# Designing a nanobody against the sulfurtransferase TusE

Target, TusE from Nitrospirota: MICFEGRFIPLDENGHLVNAGDWSEDLAIHLAELDGLTLDHRHWLVIRFIRDYHGIYDSVPMPKILVKGLNKAAGEERYNIRFLYGLFPGHPMRRSCRYAGVPQPAGCT

Starting nanobody: QVQLVESGGGLVQPGRSLRLSCAASGYNVSRLTKAWYRQAPGKQRELVASIFLGGLSDYADSVKGRFTISRDNGKNTVYLQMNSLKPEDTAVYYCNVGALFYWGQGTQVTVSS

Predicted complex (target, then binder):
């Protein structure tokens, strides 16, 4: 649970939103700042993909799906898994999904 | 199905402005983020600007302070206001809805003396 804009916002034991309706861009920025991370253009590129994918499929993209989508949008093979680790150190899918306000991906920590 | 129609491209002199429009129709488009990409000749396609449902806008460093993304949710339309245009802004500009999913046909922007 965290306090944000005068409200207590519940988080699960892994730091992910319990209620998807609590998500906002400002909350994403706040969660990243608590982890010592400033979200820039590259982070928002990834967060955008995850949120829209989840909005369509009601699931979290696997890392290979996410990377493939980023490369398709770029029109060439520019991105790889190391790009995700550089943006979201330690646990790229766990961190990116937390800031994107979607469930923690199964089998990915 | 989703349909995207871009308009507003053209030939302009450096320092001038253009406003791109993208009208979106189809299921669930109002719930998806909107963005503009561009592709210059011989270059890869790059994200220029995106806008989230809560109104947060994000920009590539090369266009910050010059370009503004906006939307009209009542019309499912996204705009790109492009001020202080430079020759390096010359590209085909693509409307993108839903990140991985929906793309317009592109509109040419040429900035040249």
């Amino acid at each position: 649970m965290i306090c944000f804009e005068g409200r207590f916002i519940p988080l699960d034991e892994n730091g992910h939103l319990v209620n998807a309706g609590d998500w906002s861009e400002d909350l994403a920025i706040h969660l990243a700042e608590l982890d010592g991370l400033t979200l820039d253009h590259r982070h928002w590129l990834v967060i955008r993909f995850i949120r829209d994918y989840h909005g369509i499929y009601d699931s979290v993209p696997m890392p290979k799906i996410l990377v493939k989508g980023l490369n398709k949008a770029a029109g060439e093979e520019r991105y790889n898994i190391r790009f995700l680790y550089g943006l979201f150190p330690g646990h790229p899918m766990r961190r990116s999904c937390r800031y994107a306000g979607v469930p923690q991906p199964a089998g990915c920590t | 199905q989703v349909q995207l129609v871009e308009s507003g491209g053209g030939l302009v002199q450096p320092g001038r402005s253009l406003r791109l429009s993208c009208a979106a129709s189809g299921y669930n488009v109002s719930r998806l983020t909107k963005a503009w990409y561009r592709q210059a000749p011989g270059k890869q396609r790059e994200l220029v600007a995106s806008i989230f449902l809560g109104g947060l806008s994000d920009y590539a460093d090369s266009v910050k302070g010059r370009f503004t993304i906006s939307r009209d949710n009542g019309k499912n339309t996204v705009y790109l206001q492009m001020n202080s245009l430079k020759p390096e802004d010359t590209a085909v500009y693509y409307c993108n809805v839903g990140a991985l999913f929906y793309w317009g046909q592109g509109t040419q922007v040429t900035v040249s003396s």

The site is mostly helical. The binder's CDR2 and nearby framework face target E25, H41 and W44, while CDR1 and CDR3 meet target R48, F49, D52, Y53 and I56. Further framework residues reach target A73, A74, E76 and R78. Numbering runs sequentially along each chain and follows no antibody scheme.

Every structure and binding outcome here comes from computation, not experiment. Each step makes replacements in the binder and compares the result with the reference, the best design so far.

## 1. F52V and D58K

Binder F52 rests against target E25, W44 and R48. Binder D58 hydrogen-bonds to target H41 and lies against H41 and W44.

By the model's reckoning, the F52V/D58K variant is a much weaker binder than the reference. No reliable pose emerges. Losing a broad aromatic face or reversing the charge beside the histidine could each be responsible.

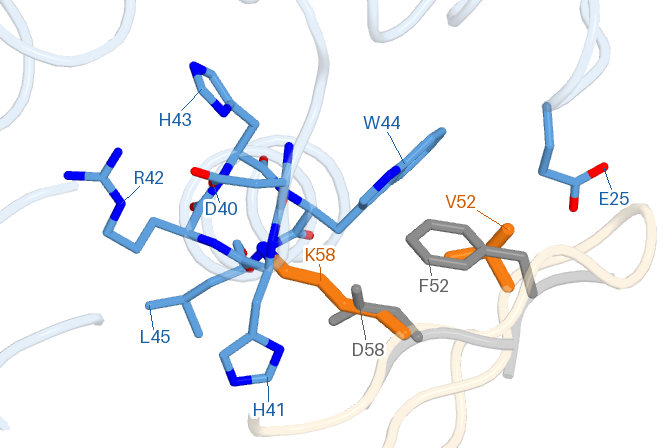
F52V and D58K laid onto the reference pose near target E25, H41 and W44, with old side chains gray, new ones orange and target residues blue. Dashes in these pictures mark polar contacts in a single prediction; only those that persist from model to model count as bonds in the text.

## 2. D58S

Binder D58, the hydrogen-bond partner of target H41, now changes alone.

Binding of the D58S variant is predicted to be far weaker than that of the reference. Serine still touches target W44 but loses H41. It is probably too short to replace the carboxylate, and the loss may also contribute to step 1.

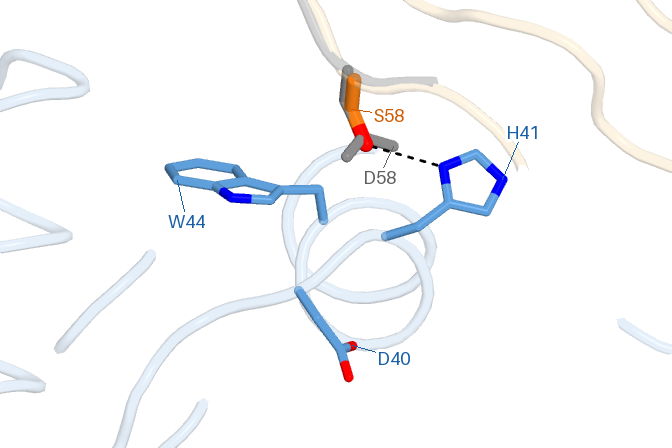
D58S with target D40, H41 and W44.

## 3. L32I

Binder L32, in CDR1, sits against target D52 and I56.

L32I may render the binder less potent, according to the prediction. Isoleucine only grazes those residues. The two side chains are isomers, so shape is the likely issue: isoleucine branches near the backbone, whereas leucine carries its bulk farther out.

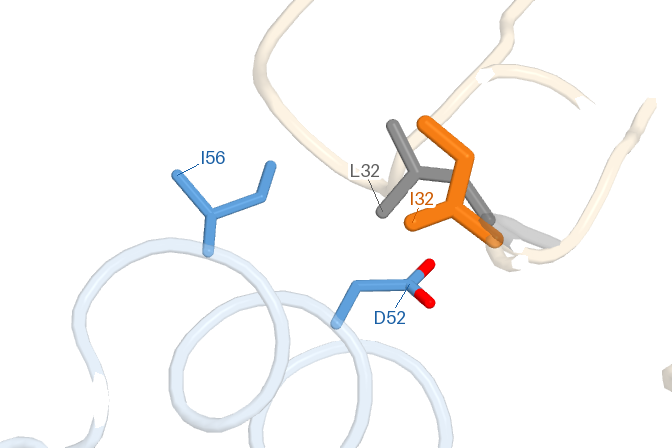
L32I with target D52 and I56.

## 4. L56R

Binder L56, in CDR2, contacts target E25 and W44.

Under L56R, predicted affinity moves downward. Arginine keeps E25 and forms a salt bridge with target D26, but leaves W44. An exposed ion pair competes with water and apparently does not repay the lost hydrophobic contact.

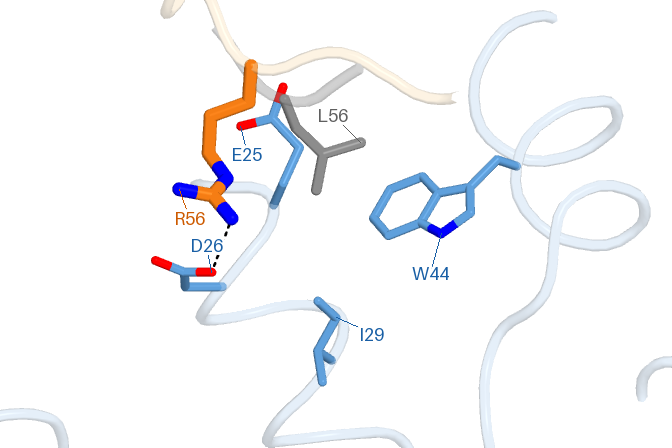
L56R with target E25, D26, I29 and W44.

## 5. L53I and L100R

Binder L53 only brushes target E25. Binder L100, in CDR3, nestles against target F49, Y53 and G69.

Should L53I and L100R be made, recognition of the target is expected to deteriorate sharply. The complex cannot be modelled with confidence. A charge on this largely nonpolar patch is the more obvious suspect, though L53I is not tested separately.

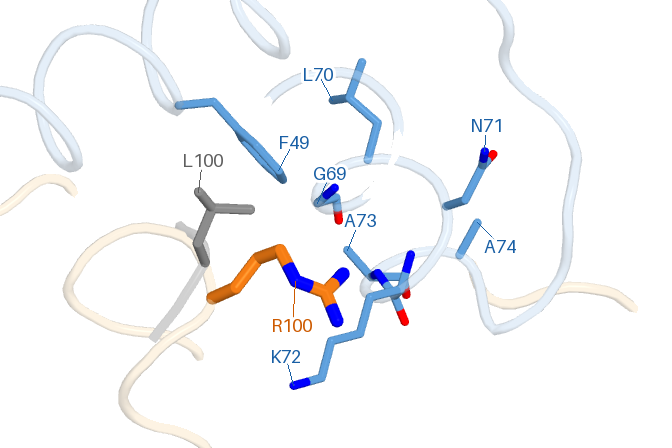
L100R laid onto the reference pose near target F49, G69, L70 and A73.

## 6. T33S and F101V

Binder T33 lies against target R48 and D52, hydrogen-bonding to both through its side chain and backbone. Binder F101 covers target Y53, I56 and Y57.

The model rates the T33S/F101V variant a much weaker binder than the reference. Serine keeps most of the hydrogen bonds but loses the backbone bond to R48 and the packing against D52. Valine reaches only I56, while binder L100 picks up target L70 and A73. Either replacement could carry the cost.

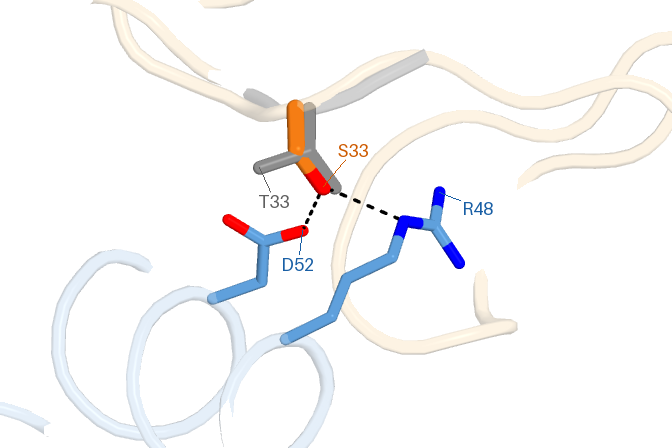
T33S with target R48 and D52.

## 7. L56V and L100R

Binder L56 adjoins target E25 and W44, and binder L100 occupies the patch at target F49, Y53 and G69.

For the L56V/L100R variant, computed binding is far weaker than that of the reference. Again there is no dependable pose. L100R is shared with step 5, which strengthens the suspicion against it, although the shorter valine might also lose touch with W44.

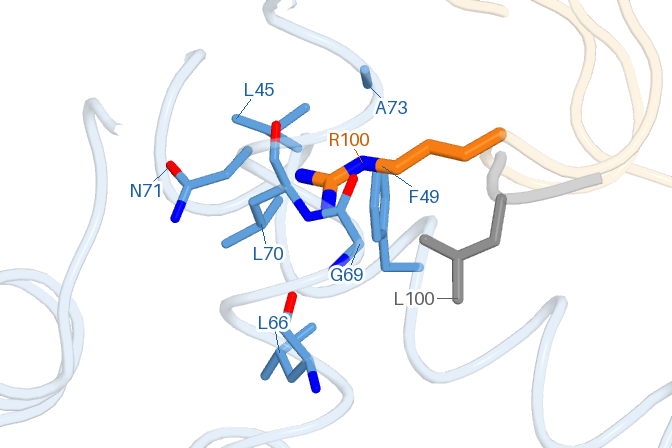
L100R laid onto the reference pose near target L45, F49, L66 and L70.

## 8. S50A

Binder S50, in CDR2, makes only marginal contact with target R48.

The prediction is that S50A renders the binder much less potent. Alanine's contact is just as marginal, but binder L47 loses its backbone hydrogen bond to target H41 and its contact with target L45, and binder A60 leaves H41. The serine hydroxyl may help position this face of the nanobody.

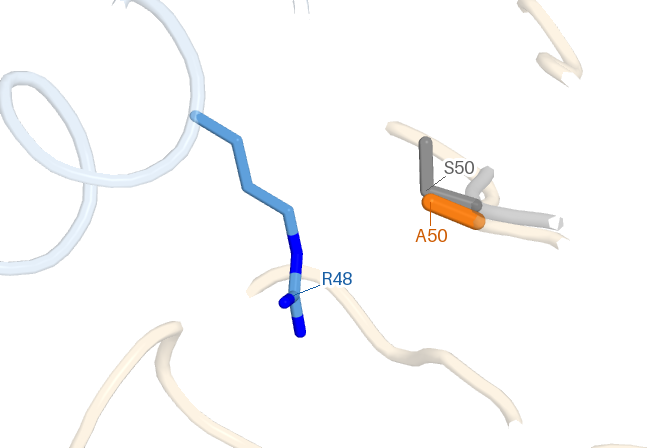
S50A with target R48.

## 9. L53V and A99L

Binder L53 is at the fringe of target E25. Binder A99 fits against target R48, F49 and D52, with a backbone hydrogen bond to D52.

Under L53V and A99L, modelled affinity falls steeply. No trustworthy pose is found. Leucine may overfill the space that alanine occupies, but an effect of L53V cannot be excluded.

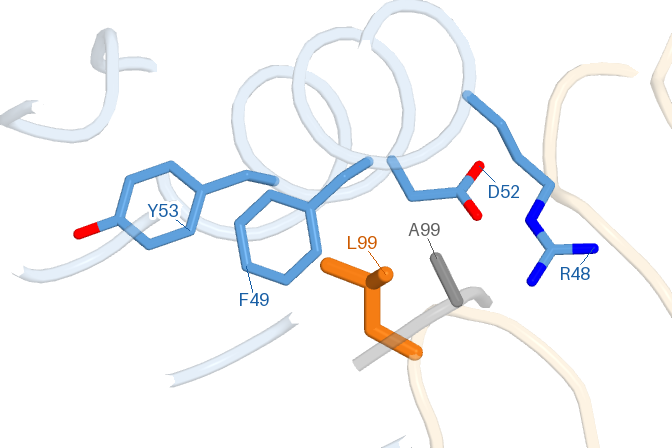
A99L with target R48, F49, D52 and Y53.

## 10. G98S and L100V

Binder G98 hardly meets target R48 and D52, while binder L100 engages target F49, Y53 and G69.

Should both replacements be made, recognition is predicted to deteriorate greatly. Serine makes only glancing contacts, and valine keeps F49 and Y53 while exchanging G69 for D52. Binder L32 loses target D52 and I56, and binder T33 loses its backbone bond to D52. One or both CDR3 changes seem to disturb the neighbouring CDR1.

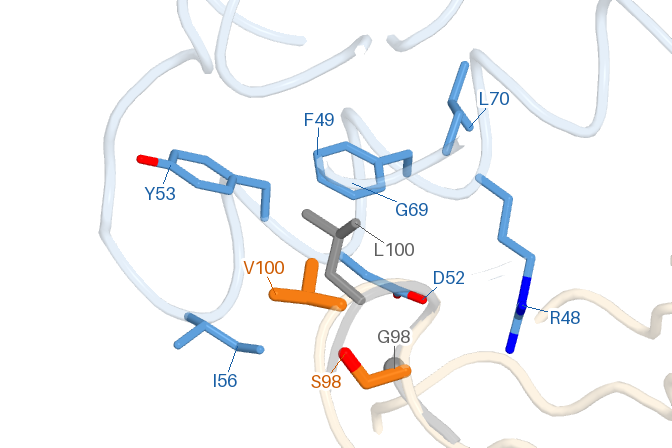
G98S and L100V with target R48, F49, D52, Y53 and I56.

## 11. T33N

Binder T33 offers a hydroxyl and a methyl group to the target's R48 and D52 pair.

By the model's reckoning, the T33N variant binds far more weakly than the reference. Asparagine keeps the backbone bonds and a side-chain bond to D52, but not the side-chain bond to R48. Binder L47 and A60 also lose interactions with target H41, and binder A99 parts from R48. Threonine's compact hydroxyl, which can both donate and accept, seems better placed to bridge the two charges.

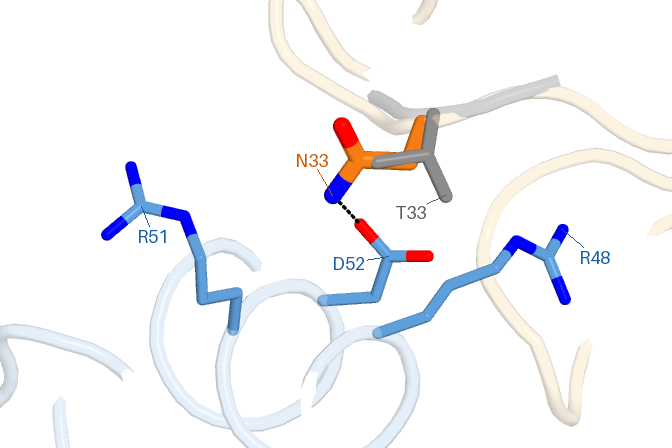
T33N with target R48, R51 and D52.

## 12. L56W

Binder L56 presents an aliphatic side chain to target E25 and W44.

Binding of the L56W variant is predicted to be stronger than that of the reference. Tryptophan keeps both contacts, although binder G54 loses a backbone hydrogen bond to E25. The broad ring probably covers target W44 better, which fits the decline when arginine left that residue. L56W is carried forward in the new reference.

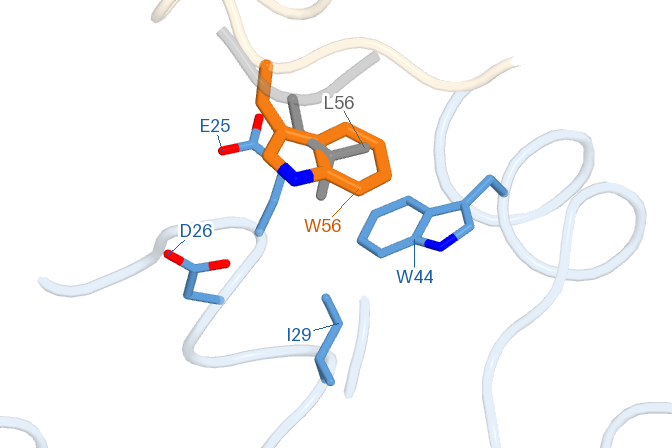
L56W with target E25, D26, I29 and W44.

## 13. Y59Q and F101P

Binder Y59 hydrogen-bonds through its backbone to target H41. Binder F101 spans target Y53, I56 and Y57.

Together, Y59Q and F101P are expected to render the binder less potent than the reference. Glutamine only skims H41, and proline gives up the phenylalanine's contacts for a faint one with target K72. Binder L100 gains target I56 but loses G69, and binder A99 stops packing against target D52. Proline's constrained backbone may reshape CDR3, though its effect is not isolated.

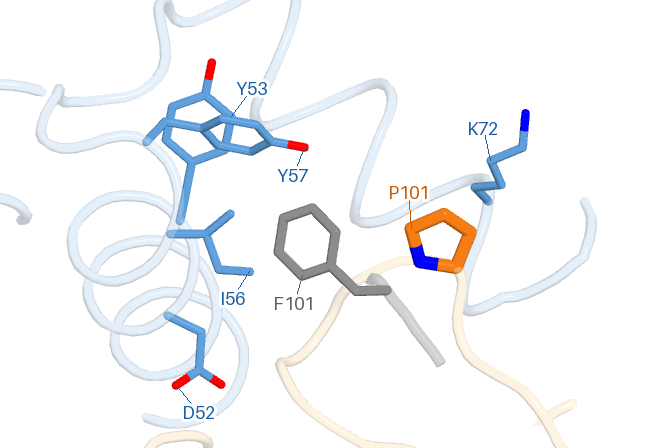
F101P with target D52, Y53, I56, Y57 and K72.

## 14. L32N

In the current reference, binder L32 leans on target I56.

Under L32N, computed affinity drops a long way. Asparagine scarcely reaches target D52 or I56, and binder F101 loses target Y53. A polar amide is a poor partner for isoleucine. Taken with step 3, this suggests that both leucine's shape and its hydrophobicity matter.

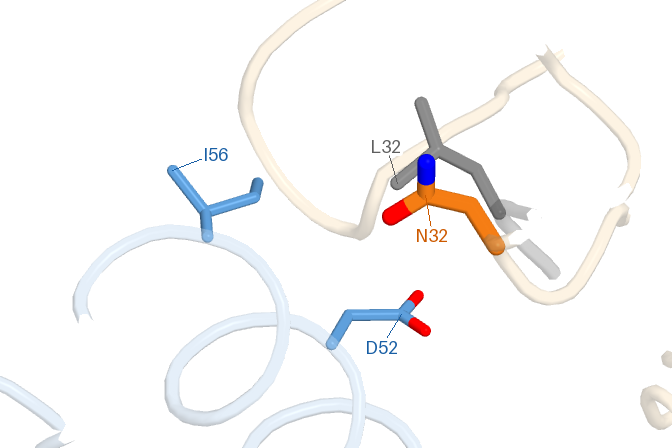
L32N with target D52 and I56.

## 15. Y59H

Binder Y59, whose link to target H41 is a backbone hydrogen bond, now changes alone.

Should Y59H be made, recognition is predicted to continue about unaltered. Histidine retains only slight contact with H41, so that bond appears dispensable. This also hints that F101P was the costlier replacement in step 13. The reference keeps Y59.

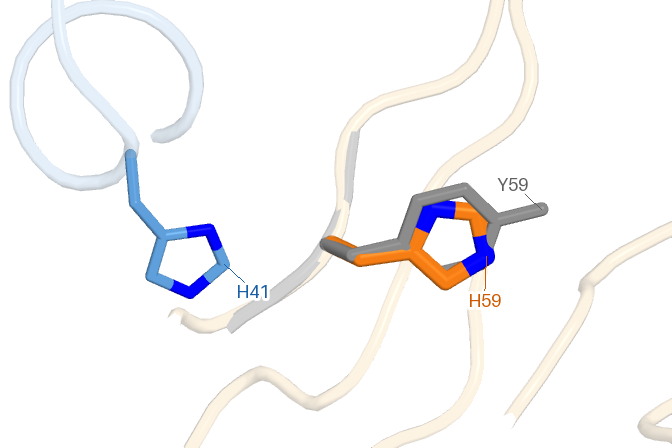
Y59H with target H41.

## 16. T33I and Y59W

Binder T33 bridges target R48 and D52, and binder Y59 borders target H41.

The model judges the T33I/Y59W variant a far weaker binder than the reference. It yields no convincing pose. Isoleucine has no hydroxyl to offer the charged pair, making T33I the likelier cause, although a bulky tryptophan at binder position 59 is not tested alone.

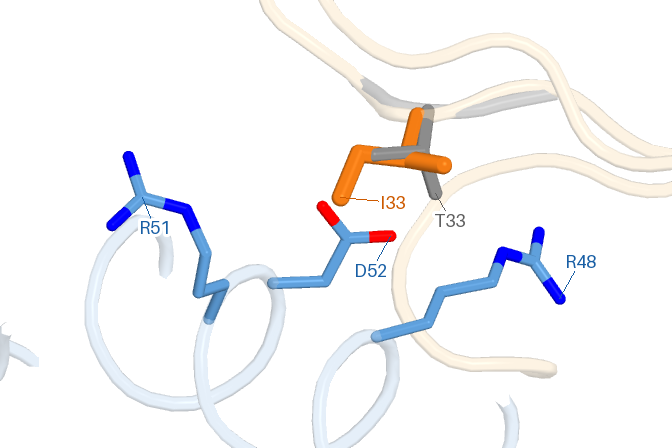
T33I with target R48, R51 and D52.

## 17. A99T

Binder A99 tucks its methyl group among target R48, F49 and D52.

For the A99T variant, predicted binding is much weaker than that of the reference. Its pose is unresolved. Even a modest, branched enlargement seems not to fit, which supports crowding as the explanation for step 9.

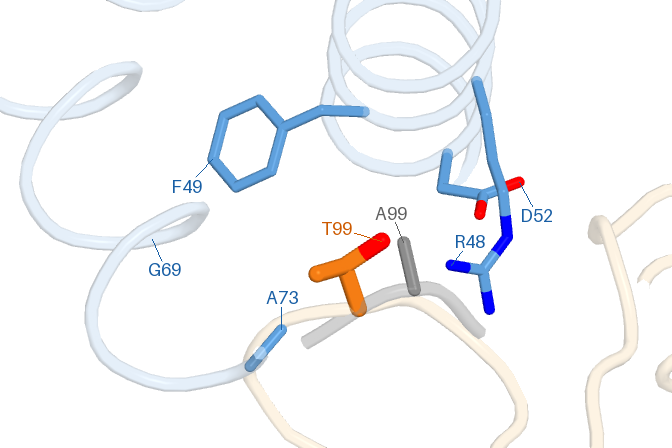
A99T with target R48, F49 and D52.

## 18. K34S and F101G

Binder K34 is only just in touch with target R48. Binder F101 lies across target Y53, I56 and Y57.

K34S and F101G may render the binder more potent than the reference, according to the prediction. Serine remains peripheral and glycine has no persistent contact, but binder L100 gains packing against target D52, Y53 and I56. Hydrogen bonds are lost between binder T33's backbone and target R48, binder Q44 and target R78, and binder R45 and target A74.

Glycine's flexibility may let L100 settle in a way that valine and proline do not allow. Removing a positive charge near R48 could also help, and neither replacement can be credited alone. Both are carried forward in the new reference.

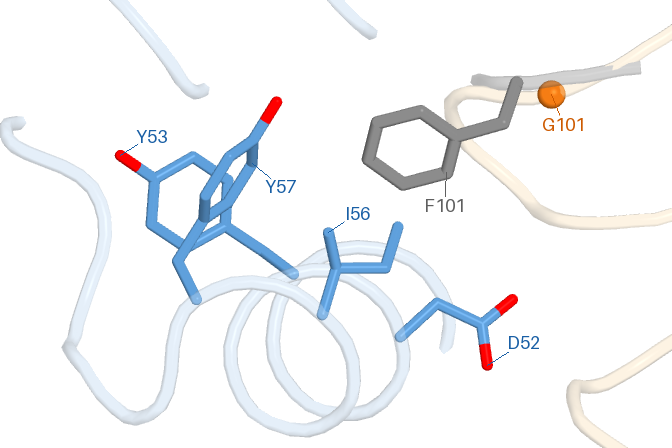
F101G with target D52, Y53, I56 and Y57.

## 19. T33S and S34T

Binder T33 still hydrogen-bonds to and packs against target R48 and D52, while binder S34 grazes R48.

Under T33S and S34T, modelled affinity moves sharply downward. Serine keeps the hydrogen bonds but loses the packing against D52, and the new threonine remains peripheral. Binder A99 loses its contact with R48 and its backbone bond to D52, and binder Q44 stops packing against target R78. As in step 6, the methyl group at binder position 33 may matter, but T33S is never made alone.

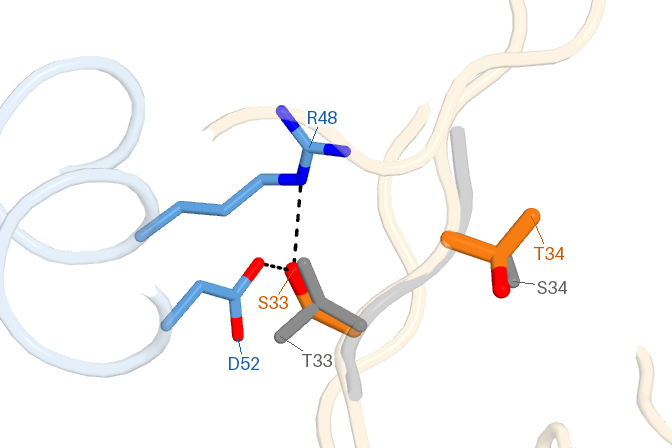
T33S and S34T with target R48 and D52.

## What the target wants from a binder

The best design is the reference from step 18. It carries K34S, L56W and F101G, has a confidently modelled interface, and is predicted to bind far better than the start.

Final nanobody: QVQLVESGGGLVQPGRSLRLSCAASGYNVSRLTSAWYRQAPGKQRELVASIFLGGWSDYADSVKGRFTISRDNGKNTVYLQMNSLKPEDTAVYYCNVGALGYWGQGTQVTVSS

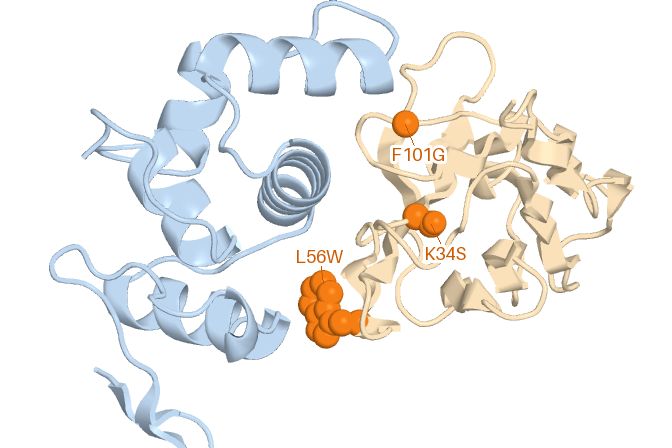
The final complex, target pale blue and binder pale orange, with side chains that differ from the start as orange spheres.

Around target E25, H41 and W44, the predictions favor a large aromatic at binder position 56, next to the retained F52, and an aspartate at 58 to engage H41. Binder S50 seems to support this face indirectly, while position 59 accepts histidine as well as tyrosine.

At target R48 and D52, they favor threonine at binder position 33 and a small alanine at 99. Along target F49, Y53 and I56, they favor keeping leucines at binder positions 32 and 100. Glycine at 101 and serine at 34 are favored as a pair. Framework contacts with target A73, A74, E76 and R78 complete the interface, though the binder residues making them are never varied.

The predictions argue against enlarging binder A99, shortening D58, removing the hydroxyl of S50, or putting isoleucine or asparagine in place of L32. They also disfavor trading the contact with target W44 for a salt bridge and, less directly, placing arginine at binder position 100.